The target is a SUKH-3 domain-containing protein from an unclassified Streptomyces, and the sequence used here may be one domain of it. The site comprises a strand near its N-terminus, the adjoining loops and a helix near its C-terminus. All structures and binding effects described here are computed by models and are not experimental observations.

Target sequence: MMEFGGLLVDVSGPGVSCAREPFEIDPELAVGEEYRFADLSERSGRRFLPLGEAGTEFFLAIDEDGVLYLLAAWVFRLGPSDEALENLIRGVKAEKLRLSG

Starting design, an 81-residue minibinder: MEIEKLLEKLKNKKNFVIERFSISSDKFELTINFIDDDGEEFGELEIYLRKPSKDSLSSSLERILELILRILDKIYEENKQ

Predicted complex (target, then binder):
């Protein structure tokens, strides 16, 4: 089960610790953003691959260990893929990572 | 677990009403309203899957429905508290 291309989840309302976040799984949404992924990967010590988008301002990414992240000016860790999508829908706050530089 | 069995489990969820369900050769749509014990809507979940690859449609739907079922149980419990 590696192909969720074209999956769109629209969800709203207050969640457990933050608002529920809609998301779309489509790696092609990050075409043209390779520098951003490379920069954040270097600054976080991880290897982010594009997975899609979440909310109005985040790229959704997966690292070499199958952990999902929200990428913008900062990096937020959502957790392993099973938990990550669940947490977006339930409105569970992600962990903000410290970045170098 | 088969998609039909998963859909029956979803239809039997007490505080979740299927408002829309559509499946065709090139898309899947599901809309679920969250209803509290007083009958008031407190949220909504819309799921779309557009033209999945032909080798993953059934497994994608099964995984999505399993995720939904697990999440709905948690949403209900969280709303009660």

The binder's third strand pairs with the target strand through backbone hydrogen bonds to G6, L8 and D10. Its second helix runs from target F4 past E86 and I89 to R90 and V16. Each candidate is made from and compared with the template, the best design so far, which is initially the starting design.

The Y48K mutation is predicted to spare affinity for the target. Binder Y48, in the third strand, forms a backbone hydrogen bond with target L8 and rests against that residue. Lysine does both as well, probably because the bond needs no particular side chain and lysine's aliphatic stem can stand in for the ring. The template is unchanged.

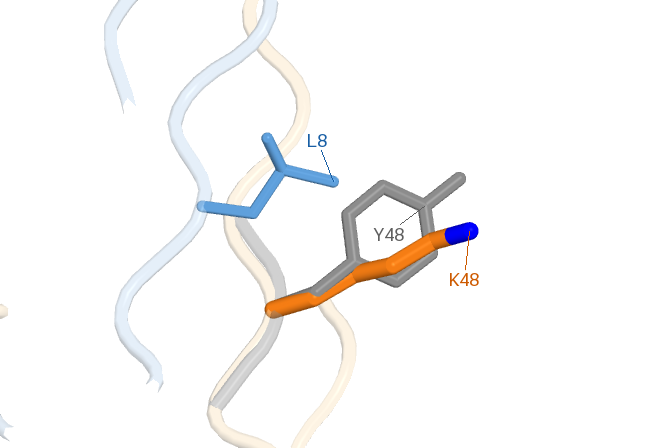
Y48K beside target L8, with the old side chain in gray, the new one in orange and target residues in blue. The close-ups each come from a single predicted structure, whose polar contacts are dashed; the text goes by what most predictions agree on, which may be fewer bonds.

For L45K/E78Q, predicted binding deteriorates sharply, and the candidate is dropped. In the template, L45 of the binder strand lies against target V11, while E78, late in the second helix, touches target V16 and forms a salt bridge with R90. The candidate cannot be placed reliably on the target. A charge beside a hydrophobic valine and the removal of a salt-bridging carboxylate are both plausible causes.

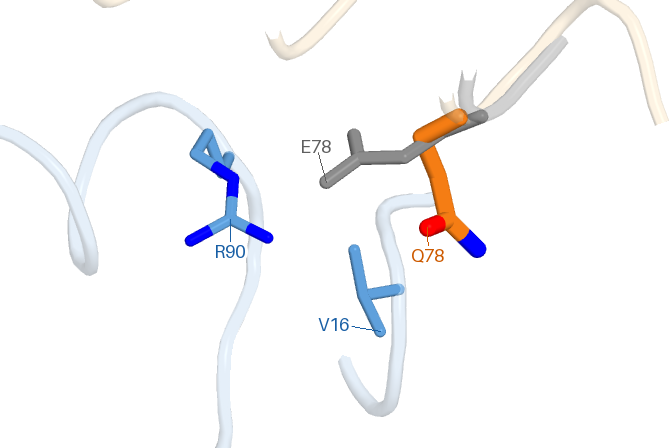
E78Q with target V16 and R90, the variant laid onto the earlier design's pose.

With the template as the baseline, K74L leaves predicted affinity level. Binder K74, on the second helix, forms a salt bridge with target E86 but also sits near the like-charged R90. Leucine touches only R90, so the lost attraction and the relieved repulsion may cancel. Elsewhere, binder R50 loses its salt bridge to target E24, and binder R63 its packing against target F4. The template keeps K74.

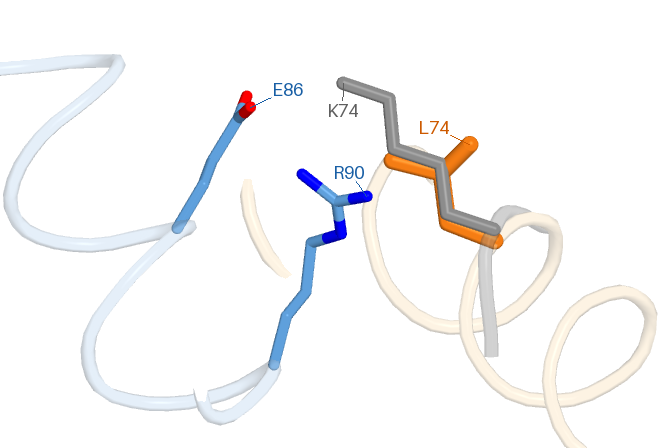
K74L with target E86 and R90.

The E44A mutation has little effect on modelled affinity. Binder E44, in the third strand, only grazes target D10, V11 and S12. With alanine, the backbone hydrogen-bonds to S12, but this brings no evident benefit, and the mutation is not carried forward.

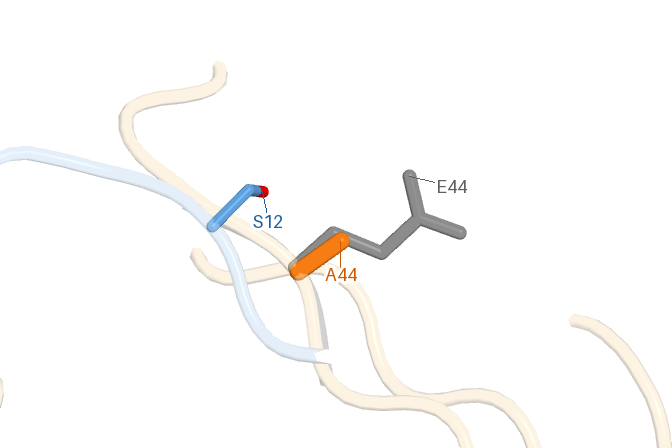
E44A with target S12.

The verdict on I64N is that predicted binding weakens. Binder I64, on the second helix, packs against target F4, whereas asparagine contacts target L7 instead. Both target residues are hydrophobic, and a polar amide is probably a poor fit, since it gives up water without finding a hydrogen-bonding partner. The template retains isoleucine.

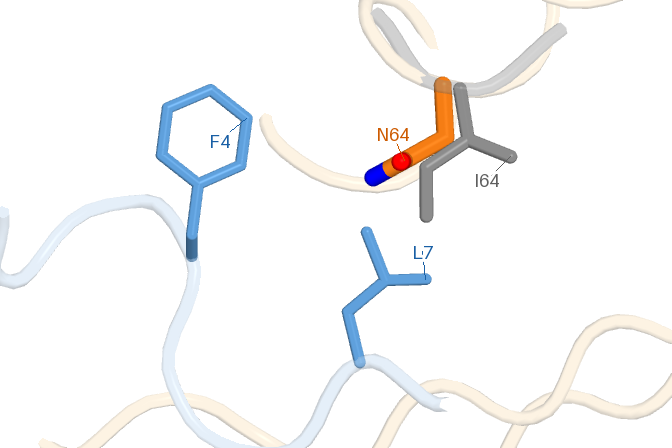
I64N with target F4 and L7.

Relative to the template, R63Y/E78V greatly lowers predicted affinity and is discarded. Binder R63, on the second helix, normally contacts target M1 and F4, hydrogen-bonds to the M1 backbone and forms a salt bridge with D82. Tyrosine lacks the charge for that bridge, just as valine at binder position 78 lacks the charge to pair with target R90. No reliable binding pose emerges, and either mutation could be responsible.

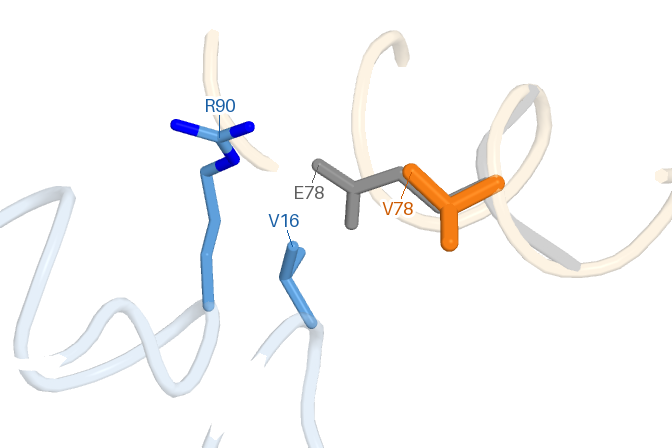
E78V with target V16 and R90, the variant laid onto the earlier design's pose.

The R63M mutation is expected to leave affinity much as it is. Methionine stays against target M1 but gives up the arginine's hydrogen bond, its contact with target F4 and its bridge to target D82. The bridge from binder R50 to target E24 also disappears. These polar contacts thus seem dispensable, which shifts suspicion in the previous candidate toward E78V, although tyrosine might do harm where methionine does not. The template stands.

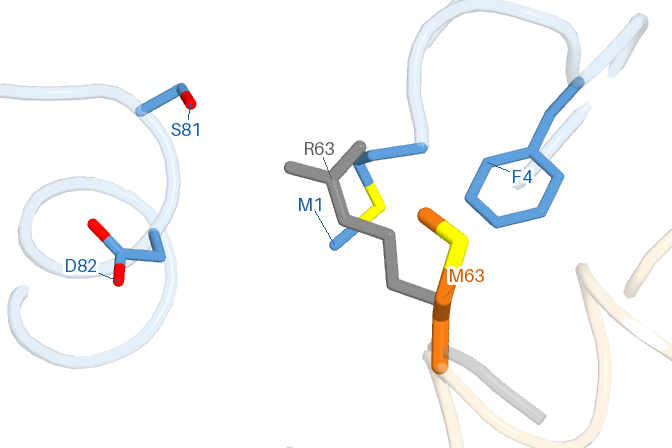
R63M with target M1, F4, S81 and D82.

For S60G/E78K, modelled binding deteriorates severely, with no dependable pose, and the template is retained. Binder S60, early in the second helix, hydrogen-bonds to the backbone of target E3 and touches F4. Glycine removes that side chain and may loosen the helix, while lysine at position 78 would face target R90 with a like charge. Every candidate lacking E78 has fared this way, which implicates the glutamate, though it has not been mutated alone.

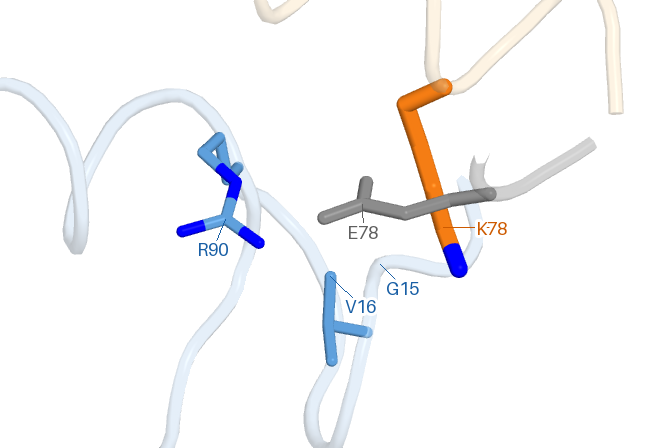
E78K with target G15, V16 and R90.

Against the template, E46K/Y48R keeps predicted affinity at baseline. Binder E46 pairs with target D10 through the backbone, which brings their negative side chains close together. Lysine preserves the pairing and removes the like charge, yet forms no salt bridge. Arginine at binder position 48 keeps the backbone bond and packing with target L8. These strand positions appear tolerant, and neither mutation is adopted.

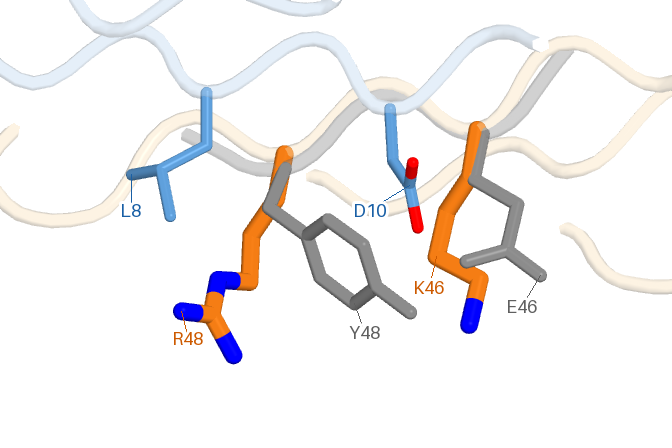
Y48R and E46K with target L8 and D10.

The E46N/I64L pair boosts predicted affinity and becomes the template. Binder N46 keeps the backbone bond to target D10 and now packs against it without charge repulsion. Binder L64 reaches both F4 and L7 of the target, where isoleucine packed only against F4. The bridge from binder R50 to target E24 is lost. Fuller hydrophobic packing is an attractive explanation, since removing the negative charge did not help in E46K/Y48R, but neither mutation is tested alone.

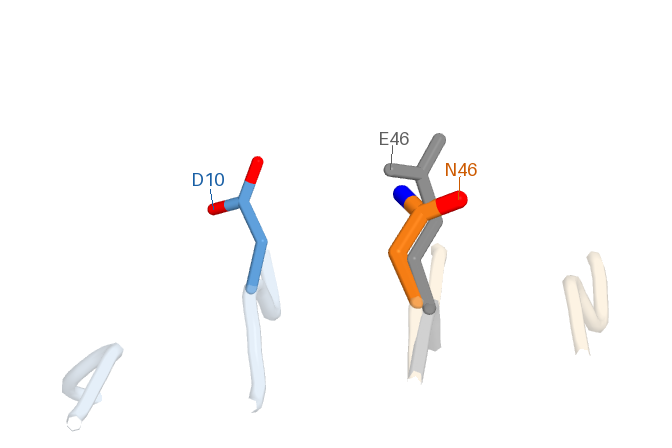
E46N with target D10.

The outcome for S60A is that predicted binding improves, and the mutation joins the template. By this stage binder S60 only brushes target E3 and F4, and alanine does the same. Elsewhere, binder Y48 regains packing against target L8, and binder R63 forms a salt bridge with target E3. The benefit may be indirect, as alanine favors a helix more than serine does.

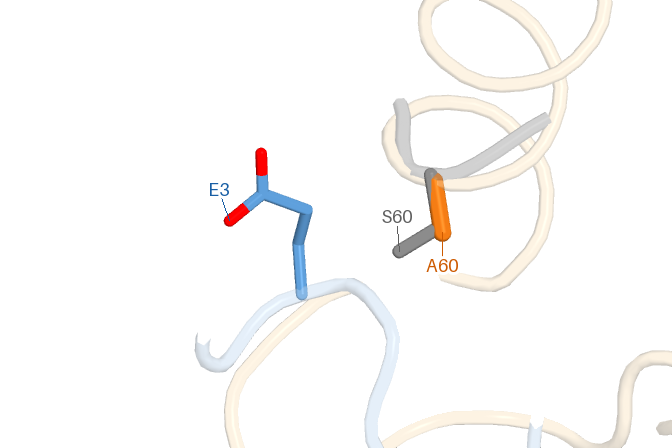
S60A with target E3.

Compared with this template, L64H/L67Y lowers computed affinity steeply and is set aside. Histidine at binder position 64 keeps target F4 but loses L7. One helical turn along, tyrosine retains the leucine's contacts with target L85 and E86 and adds a hydrogen bond to the E86 backbone. Binder K74 and E78 gain packing, while R50 and R63 lose some. The bulkier, more polar rings probably suit this hydrophobic patch poorly, though their separate effects are unknown.

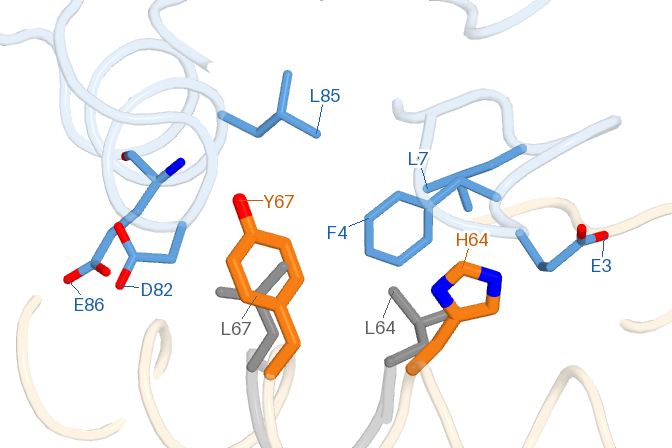
L67Y and L64H with target E3, F4, L7, D82, L85 and E86.

The R70G mutation spares predicted affinity. Binder R70, on the second helix, forms a salt bridge with target E86, whereas glycine makes no lasting contact. Binder R63 gains a bridge to target D82 and binder K74 packs against target E86, while binder Y48 and L67 lose packing against target L8 and E86, respectively. The R70 bridge appears expendable, perhaps because K74 also serves E86. The template keeps its arginine.

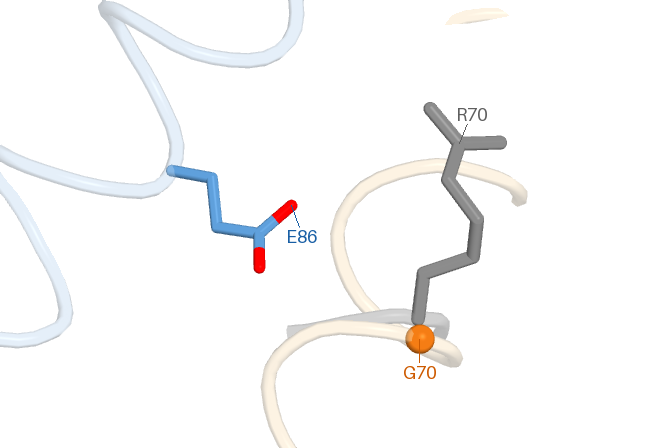
R70G with target E86.

For P52N, modelled binding improves, giving a new template. Binder P52, in the loop after the third strand, lies at the fringe of target M2, E3 and G5, and asparagine makes no persistent contact. However, neighboring binder K51 now hydrogen-bonds to the backbone of target E3 and G5, and binder R63 bridges to target D82. Binder Y48 and R50 lose some packing. Replacing the rigid proline plausibly frees the loop to bring K51 into position.

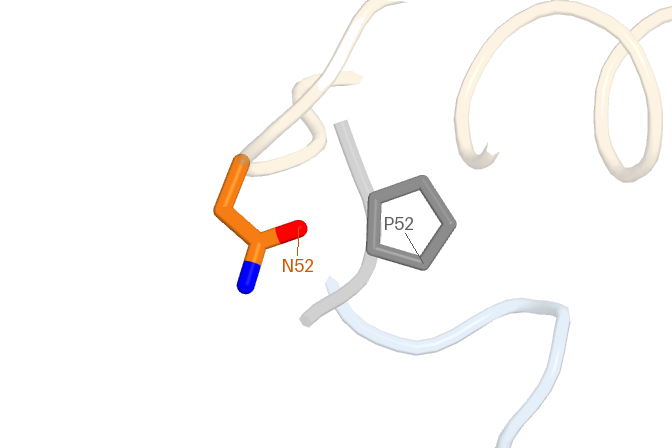
P52N, with the old binder laid onto the new pose and no target residue close enough to be drawn.

With that template as the baseline, I47V/D55E lowers predicted affinity and is not kept. At position 47 of the binder strand, isoleucine and valine alike barely reach target L7, L8 and V9. Binder D55, at the start of the second helix, has no stable contact, and glutamate only skims target E3. Packing against target E86 passes from binder L67 to K74. These contacts do not clearly explain the decline.

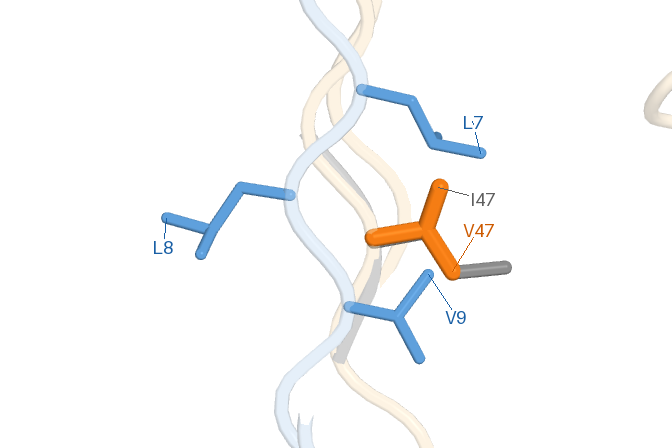
I47V with target L7, L8 and V9.

The I47L mutation leaves expected affinity about the same. Leucine packs against target V9, which isoleucine hardly reached, but binder L45 loses its contact with target I89. The gain and loss may offset each other, and the template keeps isoleucine.

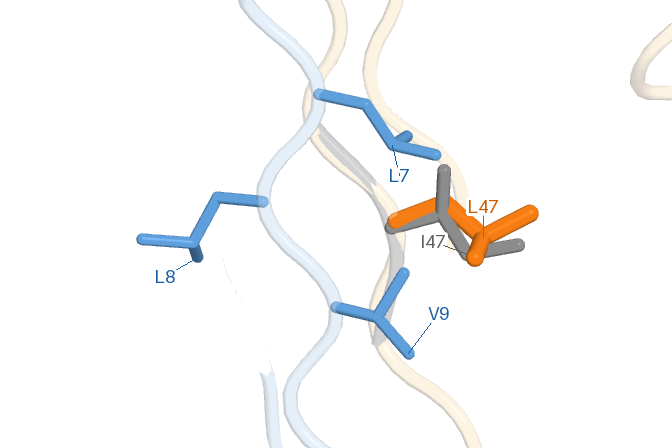
I47L with target L7, L8 and V9.

The best design overall carries E46N/P52N/S60A/I64L. It is predicted to bind far better than the starting design, and its interface is modelled with confidence.

Final design: MEIEKLLEKLKNKKNFVIERFSISSDKFELTINFIDDDGEEFGELNIYLRKNSKDSLSSALERLLELILRILDKIYEENKQ

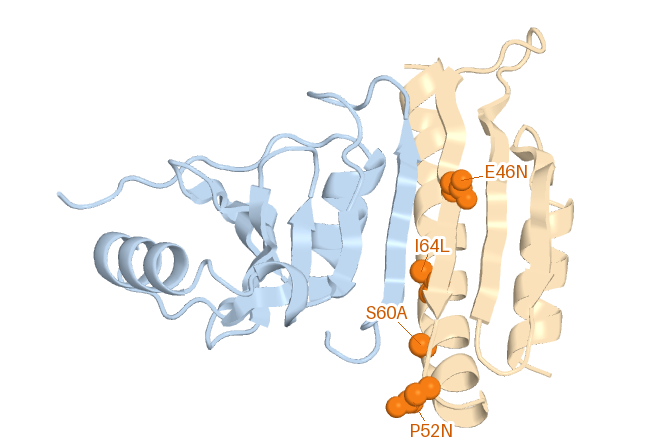
The final complex, with the target in pale blue, the binder in pale orange and the side chains that differ from the start as orange spheres.

For this target, the predictions favor a binder strand whose backbone at positions 44, 46, 48 and 50 pairs with target S12, D10, L8 and G6. Side chains at 44, 46 and 48 can vary, and the best design has a neutral asparagine beside target D10. The hydrophobic contacts are aliphatic: binder L45 meets target V11 and I89, L49 meets L7, L64 meets F4 and L7, L67 meets L85, and I71 meets I89. Alanine is favored over serine at binder position 60, and asparagine over proline at 52, where it accompanies hydrogen bonds from binder K51 to the target backbone.

Among the charged binder residues, E78 opposite target R90 looks the most important to keep, although the evidence comes from paired mutations. The salt bridges of binder R63, R70 and K74 can each be given up at little predicted cost. The predictions argue against a polar side chain at position 64 and, less certainly because they never appear alone, against lysine at 45, glycine at 60 and tyrosine at 67.